# Fitting a nanobody to Leptospira dTMP kinase

The nanobody covers a surface of Leptospira dTMP kinase formed mainly by a hydrophobic strand, the loop after it and a helix bearing leucines and basic side chains.

Target sequence: MKIEKPIFVVFEGIDGSGKSTLCKSLTEKLTERGIPSVNFTEPTNFETGKYLRKFLRGEIDLERKEQIDAFLNDREESLRQNILPSLESGKNVLLDRYMYSTAAYQSGDDLLPETIIEKI

Starting nanobody: EVQLQASGGGLVRPGGSLRLSCAASGFTIGNYVMMWVRQAPGKGLEWVSAIIGYYDIESYADSVKGRFTISRDNAKNTLYLQMNSLKPEDTAVYYCAKIAYVRLLYSKTYWGQGTQVTVSS

Here is the predicted structure of the unmutated complex.
């Protein structure tokens, strides 16, 4: 089955495993009802996500600007490899997104690719 | 403007019940993912339950499965959480939230004022 107007839901802003569990559970329930859906996690498992995880684990130190760039680079890969292909194929996307609290996120509302927003 | 107001908290003994309400304005709850989250003293936010209004699909954290029920009344634009068999571990400020799908690089979750639930002997 292919959904004409799939939804994109981002789960962000909570600590611990509860967020991941709910995101996966909702995806499973959608799939059980025959509604095409996938879930993804950010940071991703791509090279950008592996790099970001090194920072989050304290294995490398990054300046604030480099931290912002690392998060944005991984989100670009998430969009390109995971989110957009899935939405374009008619699947709902439920995303478990790690919240990195910085002024950049609060002031960076205009960083989104506009063509992606228009498709949804 | 989007506004969410959680209410119905209070003091209850273990094993008791409470029903929380979340009145929403500025949007139609049936078109969005709505959530209940809680914050116990000294802890971070914990997801309790969510409902995908478009599909009417619900999910619960393992810690509340079988005890809590999320529901909505679209005519009143109100989200509910029925909490049964309450335990001291359920003591927290409870918030309702709307997941905003706005921007792929940046998302914003709207939170209402919380309501205190205290479960104590």
């Amino acid at each position: 089955m292919k959904i004409e107007k799939p939804i994109f839901v981002v789960f962000e802003g909570i600590d611990g495993s509860g967020k991941s569990t709910l995101c996966k559970s909702l995806t499973e329930k959608l799939t059980e009802r025959g509604i095409p859906s996938v879930n993804f996690t950010e940071p991703t498992n791509f090279e950008t996500g592996k790099y970001l995880r090194k920072f989050l684990r304290g294995e490398i130190d990054l300046e604030r600007k480099e931290q912002i760039d690392a998060f944005l680079n991984d989100r670009e890969e998430s969009l390109r490899q995971n989110i957009l292909p899935s939405l374009e194929s008619g699947k709902n996307v439920l995303l478990d997104r790690y919240m990195y609290s910085t002024a950049a996120y609060q002031s960076g509302d205009d960083l989104l690719p506009e063509t992606i927003i228009e498709k949804i | 403007e989007v506004q969410l107001q959680a209410s119905g908290g209070g003091l209850v003994r273990p094993g008791g019940s409470l029903r929380l309400s979340c009145a929403a304005s500025g949007f139609t709850i049936g078109n969005y993912v709505m959530m209940w989250v809680r914050q116990a003293p000294g802890k971070g936010l914990e997801w309790v339950s969510a409902i995908i209004g478009y599909y009417d699909i619900e999910s619960y954290a393992d810690s509340v499965k079988g005890r809590f029920t999320i529901s909505r009344d679209n005519a009143k634009n109100t989200l509910y959480l029925q909490m049964n068999s309450l335990k001291p571990e359920d003591t927290a400020v409870y918030y309702c939230a709307k997941i905003a799908y706005v921007r792929l690089l940046y998302s914003k979750t709207y939170w209402g004022q919380g309501t205190q639930v205290t479960v104590s002997s």

Every structure and outcome here is a computational estimate, not a measurement. Numbering is sequential along each chain, without an antibody scheme. Target residues are labelled as such; all others belong to the binder. Each mutant is compared with its parent sequence, the best design so far.

## Mutant 1

What follows from valine in place of Ile57, asparagine in place of Tyr101, leucine in place of Val102 and aspartate in place of Leu104? In CDR2, Ile57 rests on target Lys29, Leu30 and Arg33. In CDR3, Tyr101 grazes target Phe8, Val102 lacks a stable partner, and Leu104 contacts target Phe8, Leu79 and Arg97.

Result: A predicted gain makes this the parent sequence. Val57 keeps the helix contacts, Asn101 still only grazes, and Asp104 disengages. Leu102 pairs its backbone with target Phe8 and packs against target Phe8, Leu112 and Ile120, while Arg103 hydrogen-bonds to target Pro6. A better grip on the strand may explain the gain.

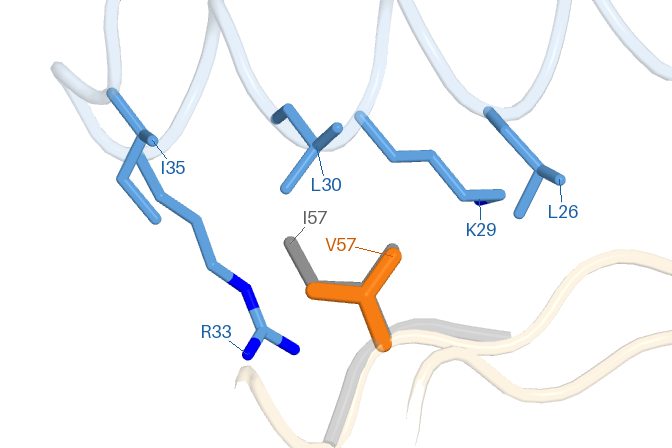
Valine (orange) in place of Ile57 (gray), with target residues including Lys29, Leu30 and Arg33 in blue. Each close-up shows one of several predicted models, with close polar atoms joined by dashes; the text counts only contacts that most of the models share.

## Mutant 2

How does the design fare with isoleucine in place of Val33, Ala100 and Arg103, and tyrosine in place of Val57? Val33 in CDR1 touches target Val9 and Phe11, Ala100 and Arg103 bond to the target backbone at Val10 and Pro6 respectively, and Val57 meets the helix.

Result: It is expected to be a much weaker binder. No reliable complex emerges, so crowding by larger side chains is only a guess.

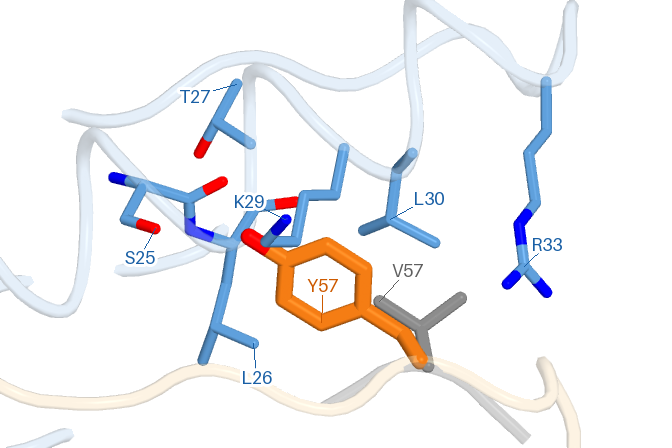
Tyrosine in place of Val57, overlaid on the parent's pose near target Lys29, Leu30 and Arg33.

## Mutant 3

What about tryptophan in place of Asp56, tyrosine in place of Asn101 and histidine in place of Thr109? The backbone of Asp56 bonds to target Arg33, while Asn101 brushes target Phe8 and Thr109 brushes target Val10.

Result: The combination is computed to be unfavorable. Trp56 keeps the bond, Tyr101 meets target Ile7 and His109 makes only glancing contacts. The binder shifts, perhaps to accommodate the rings.

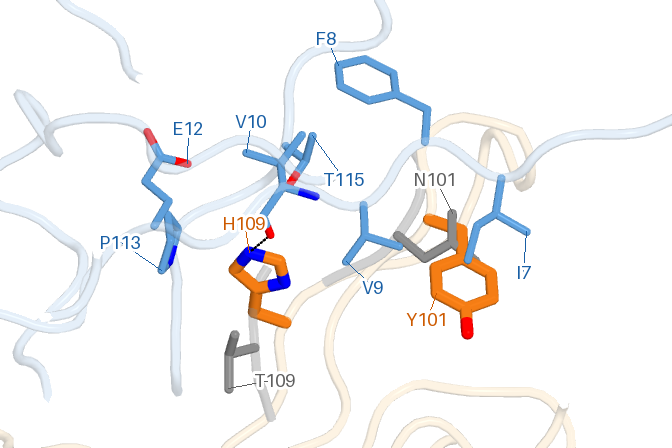
Tyrosine in place of Asn101 and histidine in place of Thr109, near target Ile7, Phe8 and Val10.

## Mutant 4

What happens with valine in place of Ile99 and lysine in place of Leu105? Ile99 lies against target Val9 and Phe11; Leu105 has no lasting contact.

Result: Superior by the score, this becomes the parent sequence. Val99 retains target Phe11, Asn101 now reaches target Val9, and Lys105 skims target Glu114. Trading an unused hydrophobic side chain for a charge near an acid may help.

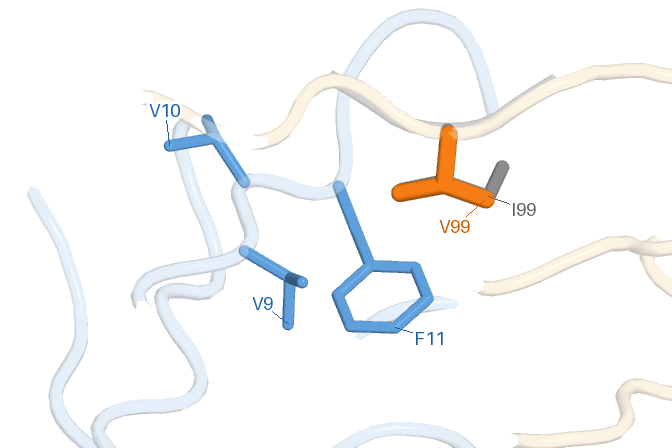
Valine in place of Ile99, beside target Val9, Val10 and Phe11.

## Mutant 5

What comes of asparagine in place of Gly30, aspartate in place of Ser107 and arginine in place of Lys108? Ser107 lightly touches target Leu111 and Glu114; the others have no consistent partner.

Result: The mutations are predicted to be beneficial and are carried forward. None of the new residues holds the target, but Asn101 gains packing on target Ile7 and a hydrogen bond to the backbone of target Phe8, and Arg103 settles against target Pro6. The effect appears indirect.

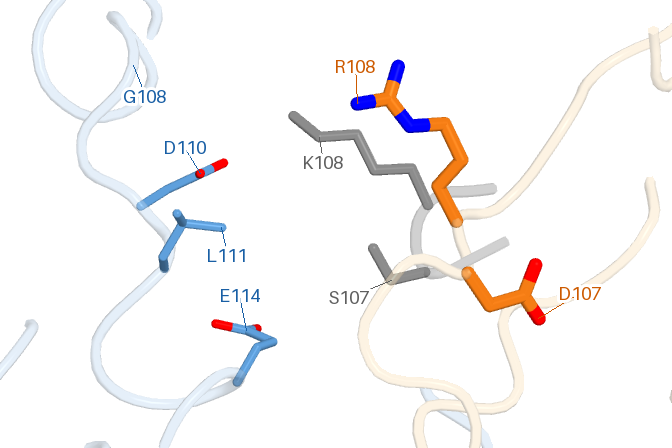
Arginine in place of Lys108 and aspartate in place of Ser107, near target Asp110, Leu111 and Glu114.

## Mutant 6

How do phenylalanine in place of Tyr55, tyrosine in place of Ser59 and isoleucine in place of Leu102 perform? Tyr55 hydrogen-bonds to target Asn92, Ser59 bonds to target Ser25, and Leu102 covers target Phe8 and Val10.

Result: The predicted loss is large. Phe55, lacking the hydroxyl, loses target Asn92; Tyr59 bonds to target Thr21; Ile102 preserves leucine's contacts. The binder moves, breaking the bonds from Leu45 to target Asp15 and Asn101 to target Phe8, which probably contributes.

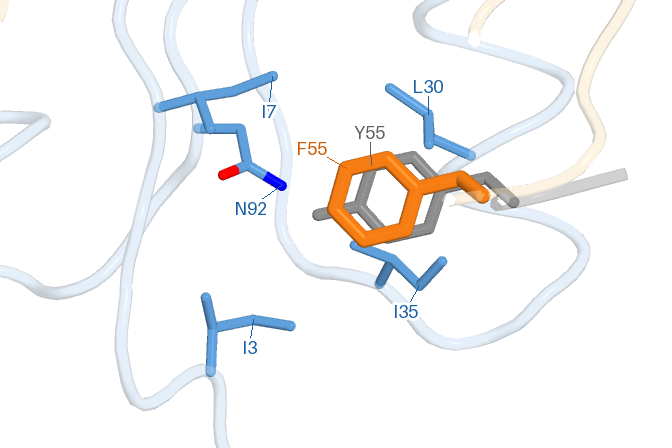
Phenylalanine in place of Tyr55, among target Leu30, Ile35 and Asn92.

## Mutant 7

What is the effect of threonine in place of Val99, tyrosine in place of Asn101 and leucine in place of Lys105? Val99 touches target Phe11, Asn101 engages target Ile7 and Phe8, and Lys105 is unengaged.

Result: This mutant is far inferior by the score. Thr99 contacts target Val9 and Phe11, Tyr101 loses the bond to target Phe8, and Arg103 loses packing. The missing bond and a hydroxyl on a nonpolar patch are plausible costs.

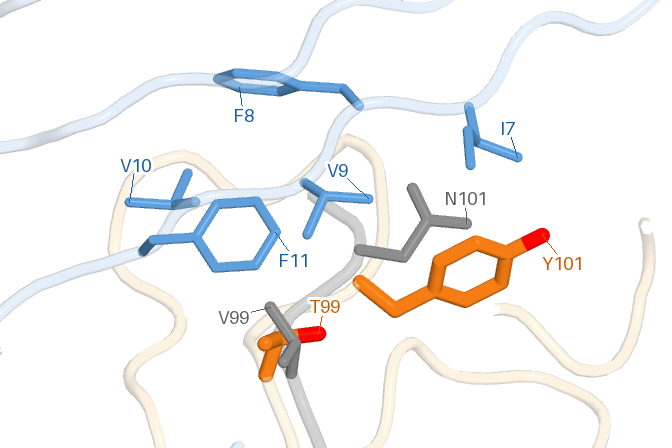
Tyrosine in place of Asn101 and threonine in place of Val99, along target Ile7 through Phe11.

## Mutant 8

What changes with aspartate in place of Asn31, serine in place of Asn101, arginine in place of Lys105 and glutamate in place of Arg108? Only Asn101 has steady contacts, with target Ile7 and Phe8.

Result: A weaker binder is expected. Ser101 merely brushes target Phe8, Arg105 grazes target Glu114, and both acids stay free. Serine may be too short to make asparagine's hydrogen bond.

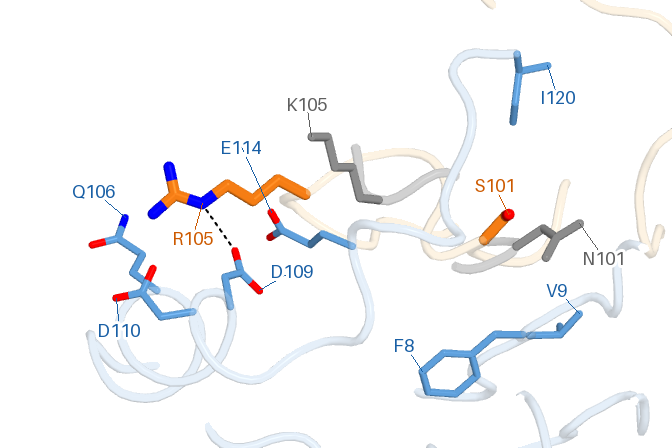
Serine in place of Asn101 and arginine in place of Lys105, with target Phe8, Val9 and Glu114.

## Mutant 9

What about serine in place of Asn101, glycine in place of Arg103 and leucine in place of Lys105? Asn101 and Arg103 together grip target Pro6 through Phe8, while Lys105 has no regular partner.

Result: The set is predicted to be strongly deleterious. Leu105 finds target Ile120, but Ser101 hardly reaches the strand, Gly103 lets go and Leu102 loses target Val10. Glycine's flexibility may further loosen CDR3.

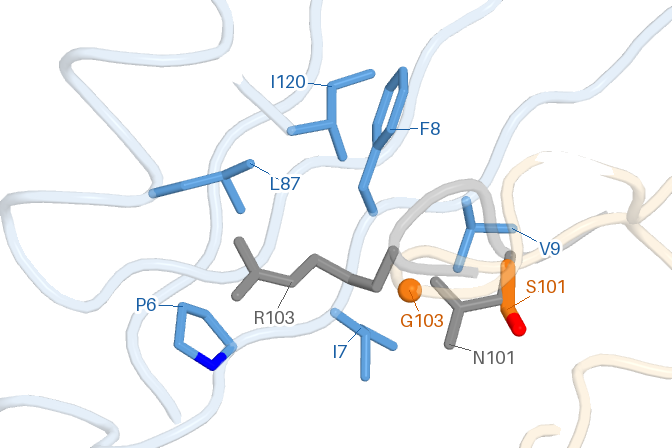
Glycine in place of Arg103 and serine in place of Asn101, beside target Pro6, Ile7 and Phe8.

## Mutant 10

What follows from tryptophan in place of Tyr54, glutamate in place of Asp56, aspartate in place of Asn101 and threonine in place of Leu102? Tyr54 skims target Ile7, Asp56 bonds to target Arg33, and the other two bond to target Phe8.

Result: There is a predicted loss. Trp54 packs against target Ile7, Glu56 keeps its backbone bond and Thr102 still bonds to target Phe8. However, Asp101 disengages and Ala100 and Arg103 lose their hydrogen bonds, suggesting frayed strand pairing. Unlike asparagine, aspartate has no side-chain donor.

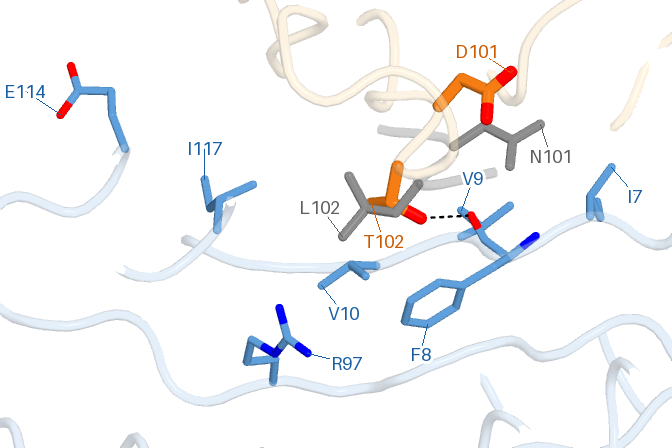
Threonine in place of Leu102 and aspartate in place of Asn101, along target Ile7 through Val10.

## Mutant 11

How do isoleucine in place of Ala50, asparagine in place of Ser59 and phenylalanine in place of Asn101 fare? Ala50 touches target Leu22, Ser59 meets target Ser25 and Leu26, and Asn101 bonds to target Phe8.

Result: They are computed to be highly unfavorable. Ile50 adds target Phe11 and Leu26, and Asn59 bonds to target Ser25 and Lys29. Yet Phe101 cannot make asparagine's bond, Val33 loses target Phe11 and Arg103 loses target Ile7. These losses may outweigh the additions.

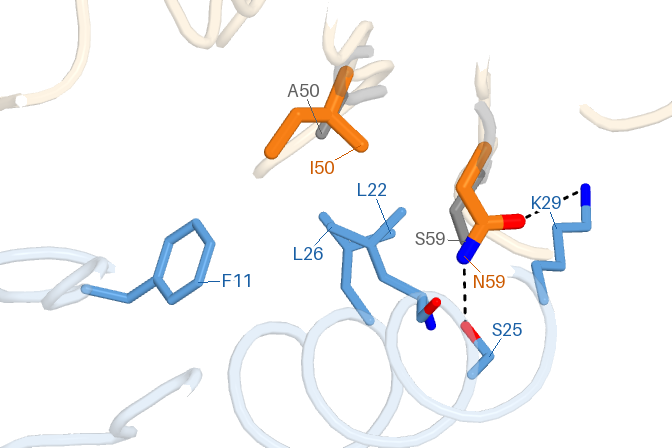
Asparagine in place of Ser59 and isoleucine in place of Ala50, near target Phe11, Leu22, Ser25 and Lys29.

## Mutant 12

What does tryptophan in place of both Asp56 and Thr109 do? Asp56 bonds through its backbone to target Arg33, and Thr109 grazes target Val10.

Result: The pair is predicted to be roughly neutral, and the parent sequence stays. Trp56 keeps the backbone bond. Trp109 packs against target Phe11 and Ile14, but Val33 and Trp47 give up contacts there, so the exchanges may cancel.

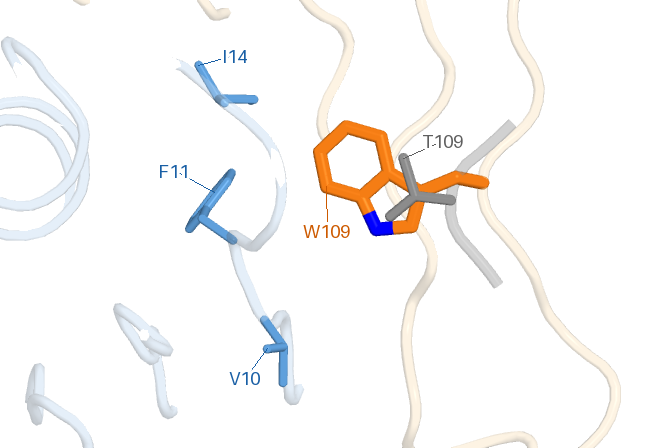
Tryptophan in place of Thr109, beside target Val10, Phe11 and Ile14.

## Mutant 13

What comes of leucine in place of Ser59, lysine in place of Asn101, isoleucine in place of Leu102 and phenylalanine in place of Lys105? Ser59 bonds to target Ser25, Asn101 and Leu102 bond to target Phe8, and Lys105 is free.

Result: This is expected to be a far weaker binder. Its placement is too uncertain for contacts to explain why.

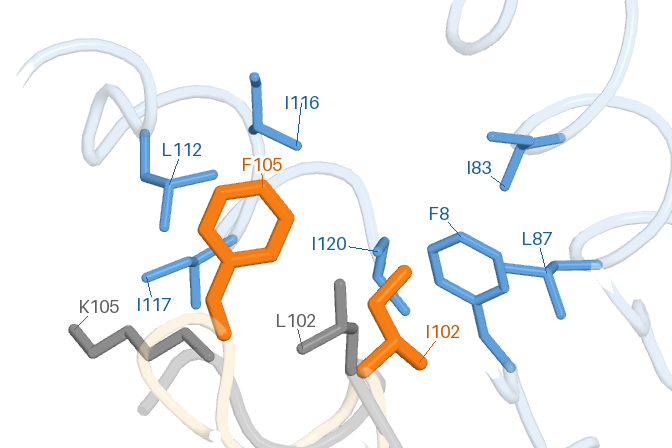
Isoleucine in place of Leu102 and phenylalanine in place of Lys105, with target Phe8, Leu112 and Ile120.

## Mutant 14

What happens with glycine in place of Asp56, Val57 and Arg103, and asparagine in place of Leu102? The CDR2 pair contacts target Lys29 and Arg33, and the CDR3 pair lines the target strand.

Result: A large loss is predicted, with no dependable binding arrangement. Removing packing side chains from both loops may weaken two anchors at once.

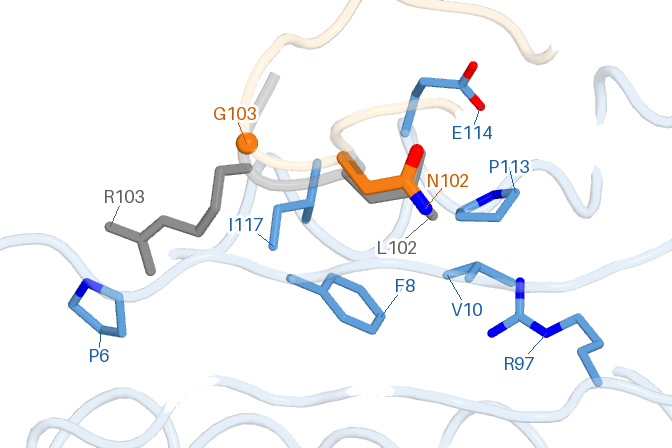
Asparagine in place of Leu102 and glycine in place of Arg103, near target Pro6, Phe8 and Val10.

## Mutant 15

What is the effect of glutamate in place of Val57 and isoleucine in place of Leu102? Val57 leans on target Lys29 and Arg33; Leu102 pairs with target Phe8 and touches target Val10.

Result: The pair is computed to be very unfavorable. Glu57 forms a salt bridge with target Arg33, but Asp56 loses its bond there and Ile102 scarcely reaches target Phe8. Isoleucine kept the strand contacts in mutant 6, so its shape alone may not explain this.

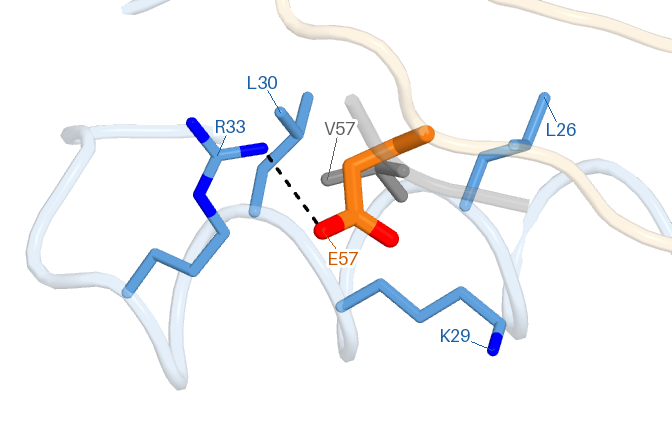
Glutamate in place of Val57, beside target Lys29, Leu30 and Arg33.

## Mutant 16

How do leucine in place of Val57 and phenylalanine in place of Arg103 perform? Val57 touches target Lys29 and Arg33; Arg103 lies along target Pro6 through Phe8, bonding to the proline's backbone.

Result: They are predicted to be strongly deleterious. Leu57 adds target Leu30 and Phe103 adds target Leu87, but arginine's hydrogen bond disappears, as does the one from Tyr55 to target Asn92. Extra nonpolar contact seems not to compensate.

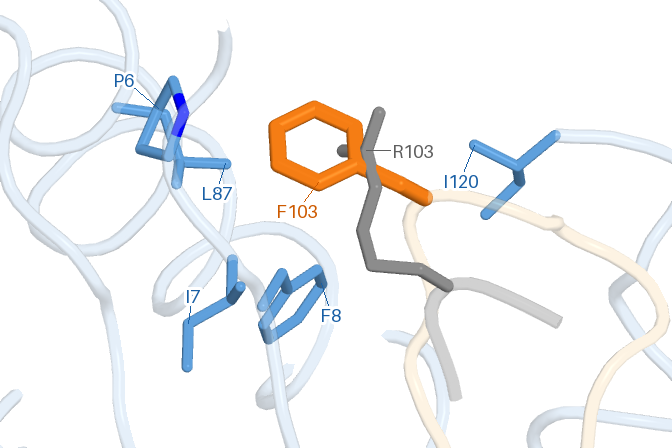
Phenylalanine in place of Arg103, among target Pro6, Ile7, Phe8 and Leu87.

## What this target wants

The best design is mutant 5, which also carries the mutations of mutants 1 and 4. It is expected to be a much stronger binder than the start, and its interface is modelled with moderate confidence.

Final nanobody: EVQLQASGGGLVRPGGSLRLSCAASGFTINNYVMMWVRQAPGKGLEWVSAIIGYYDVESYADSVKGRFTISRDNAKNTLYLQMNSLKPEDTAVYYCAKVANLRDKYDRTYWGQGTQVTVSS

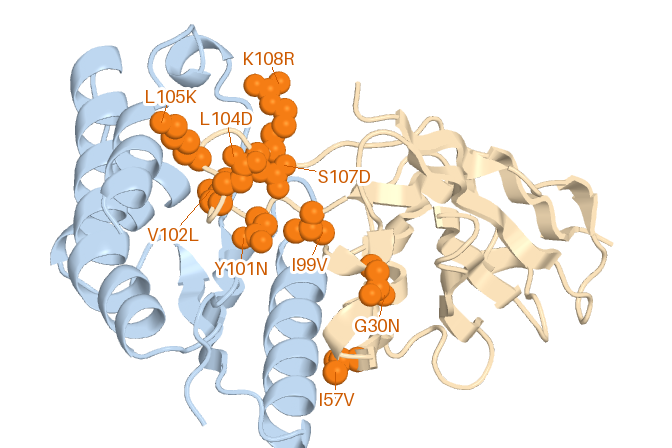
The final complex, with the target pale blue, the binder pale orange and side chains that differ from the start as orange spheres.

The predictions favor a CDR3 that runs along the target strand from Pro6 to Phe11. Compact Val99 packs against it, Ala100 and Leu102 pair with its backbone, and leucine covers target Phe8 and Val10. Asn101 and Arg103 supply side-chain hydrogen bonds to that backbone.

On the helix, they favor small Ala50 and Ser59, hydrophobic Ile52 and Val57, and Tyr55 with its hydroxyl reaching target Asn92. Val33, Met35, Val37 and Trp47 add nonpolar packing around target Phe11 and Ile14, while the backbones of Leu45 and Asp56 bond to target Asp15 and Arg33. Charged residues at 104, 105, 107 and 108 are accommodated outside the main contacts.

The predictions disfavor replacing Asn101, Leu102 or Arg103, enlarging residues 57 or 59, and giving up hydrogen bonds for extra packing. Because every mutant combines several mutations, these preferences for individual positions remain inferences.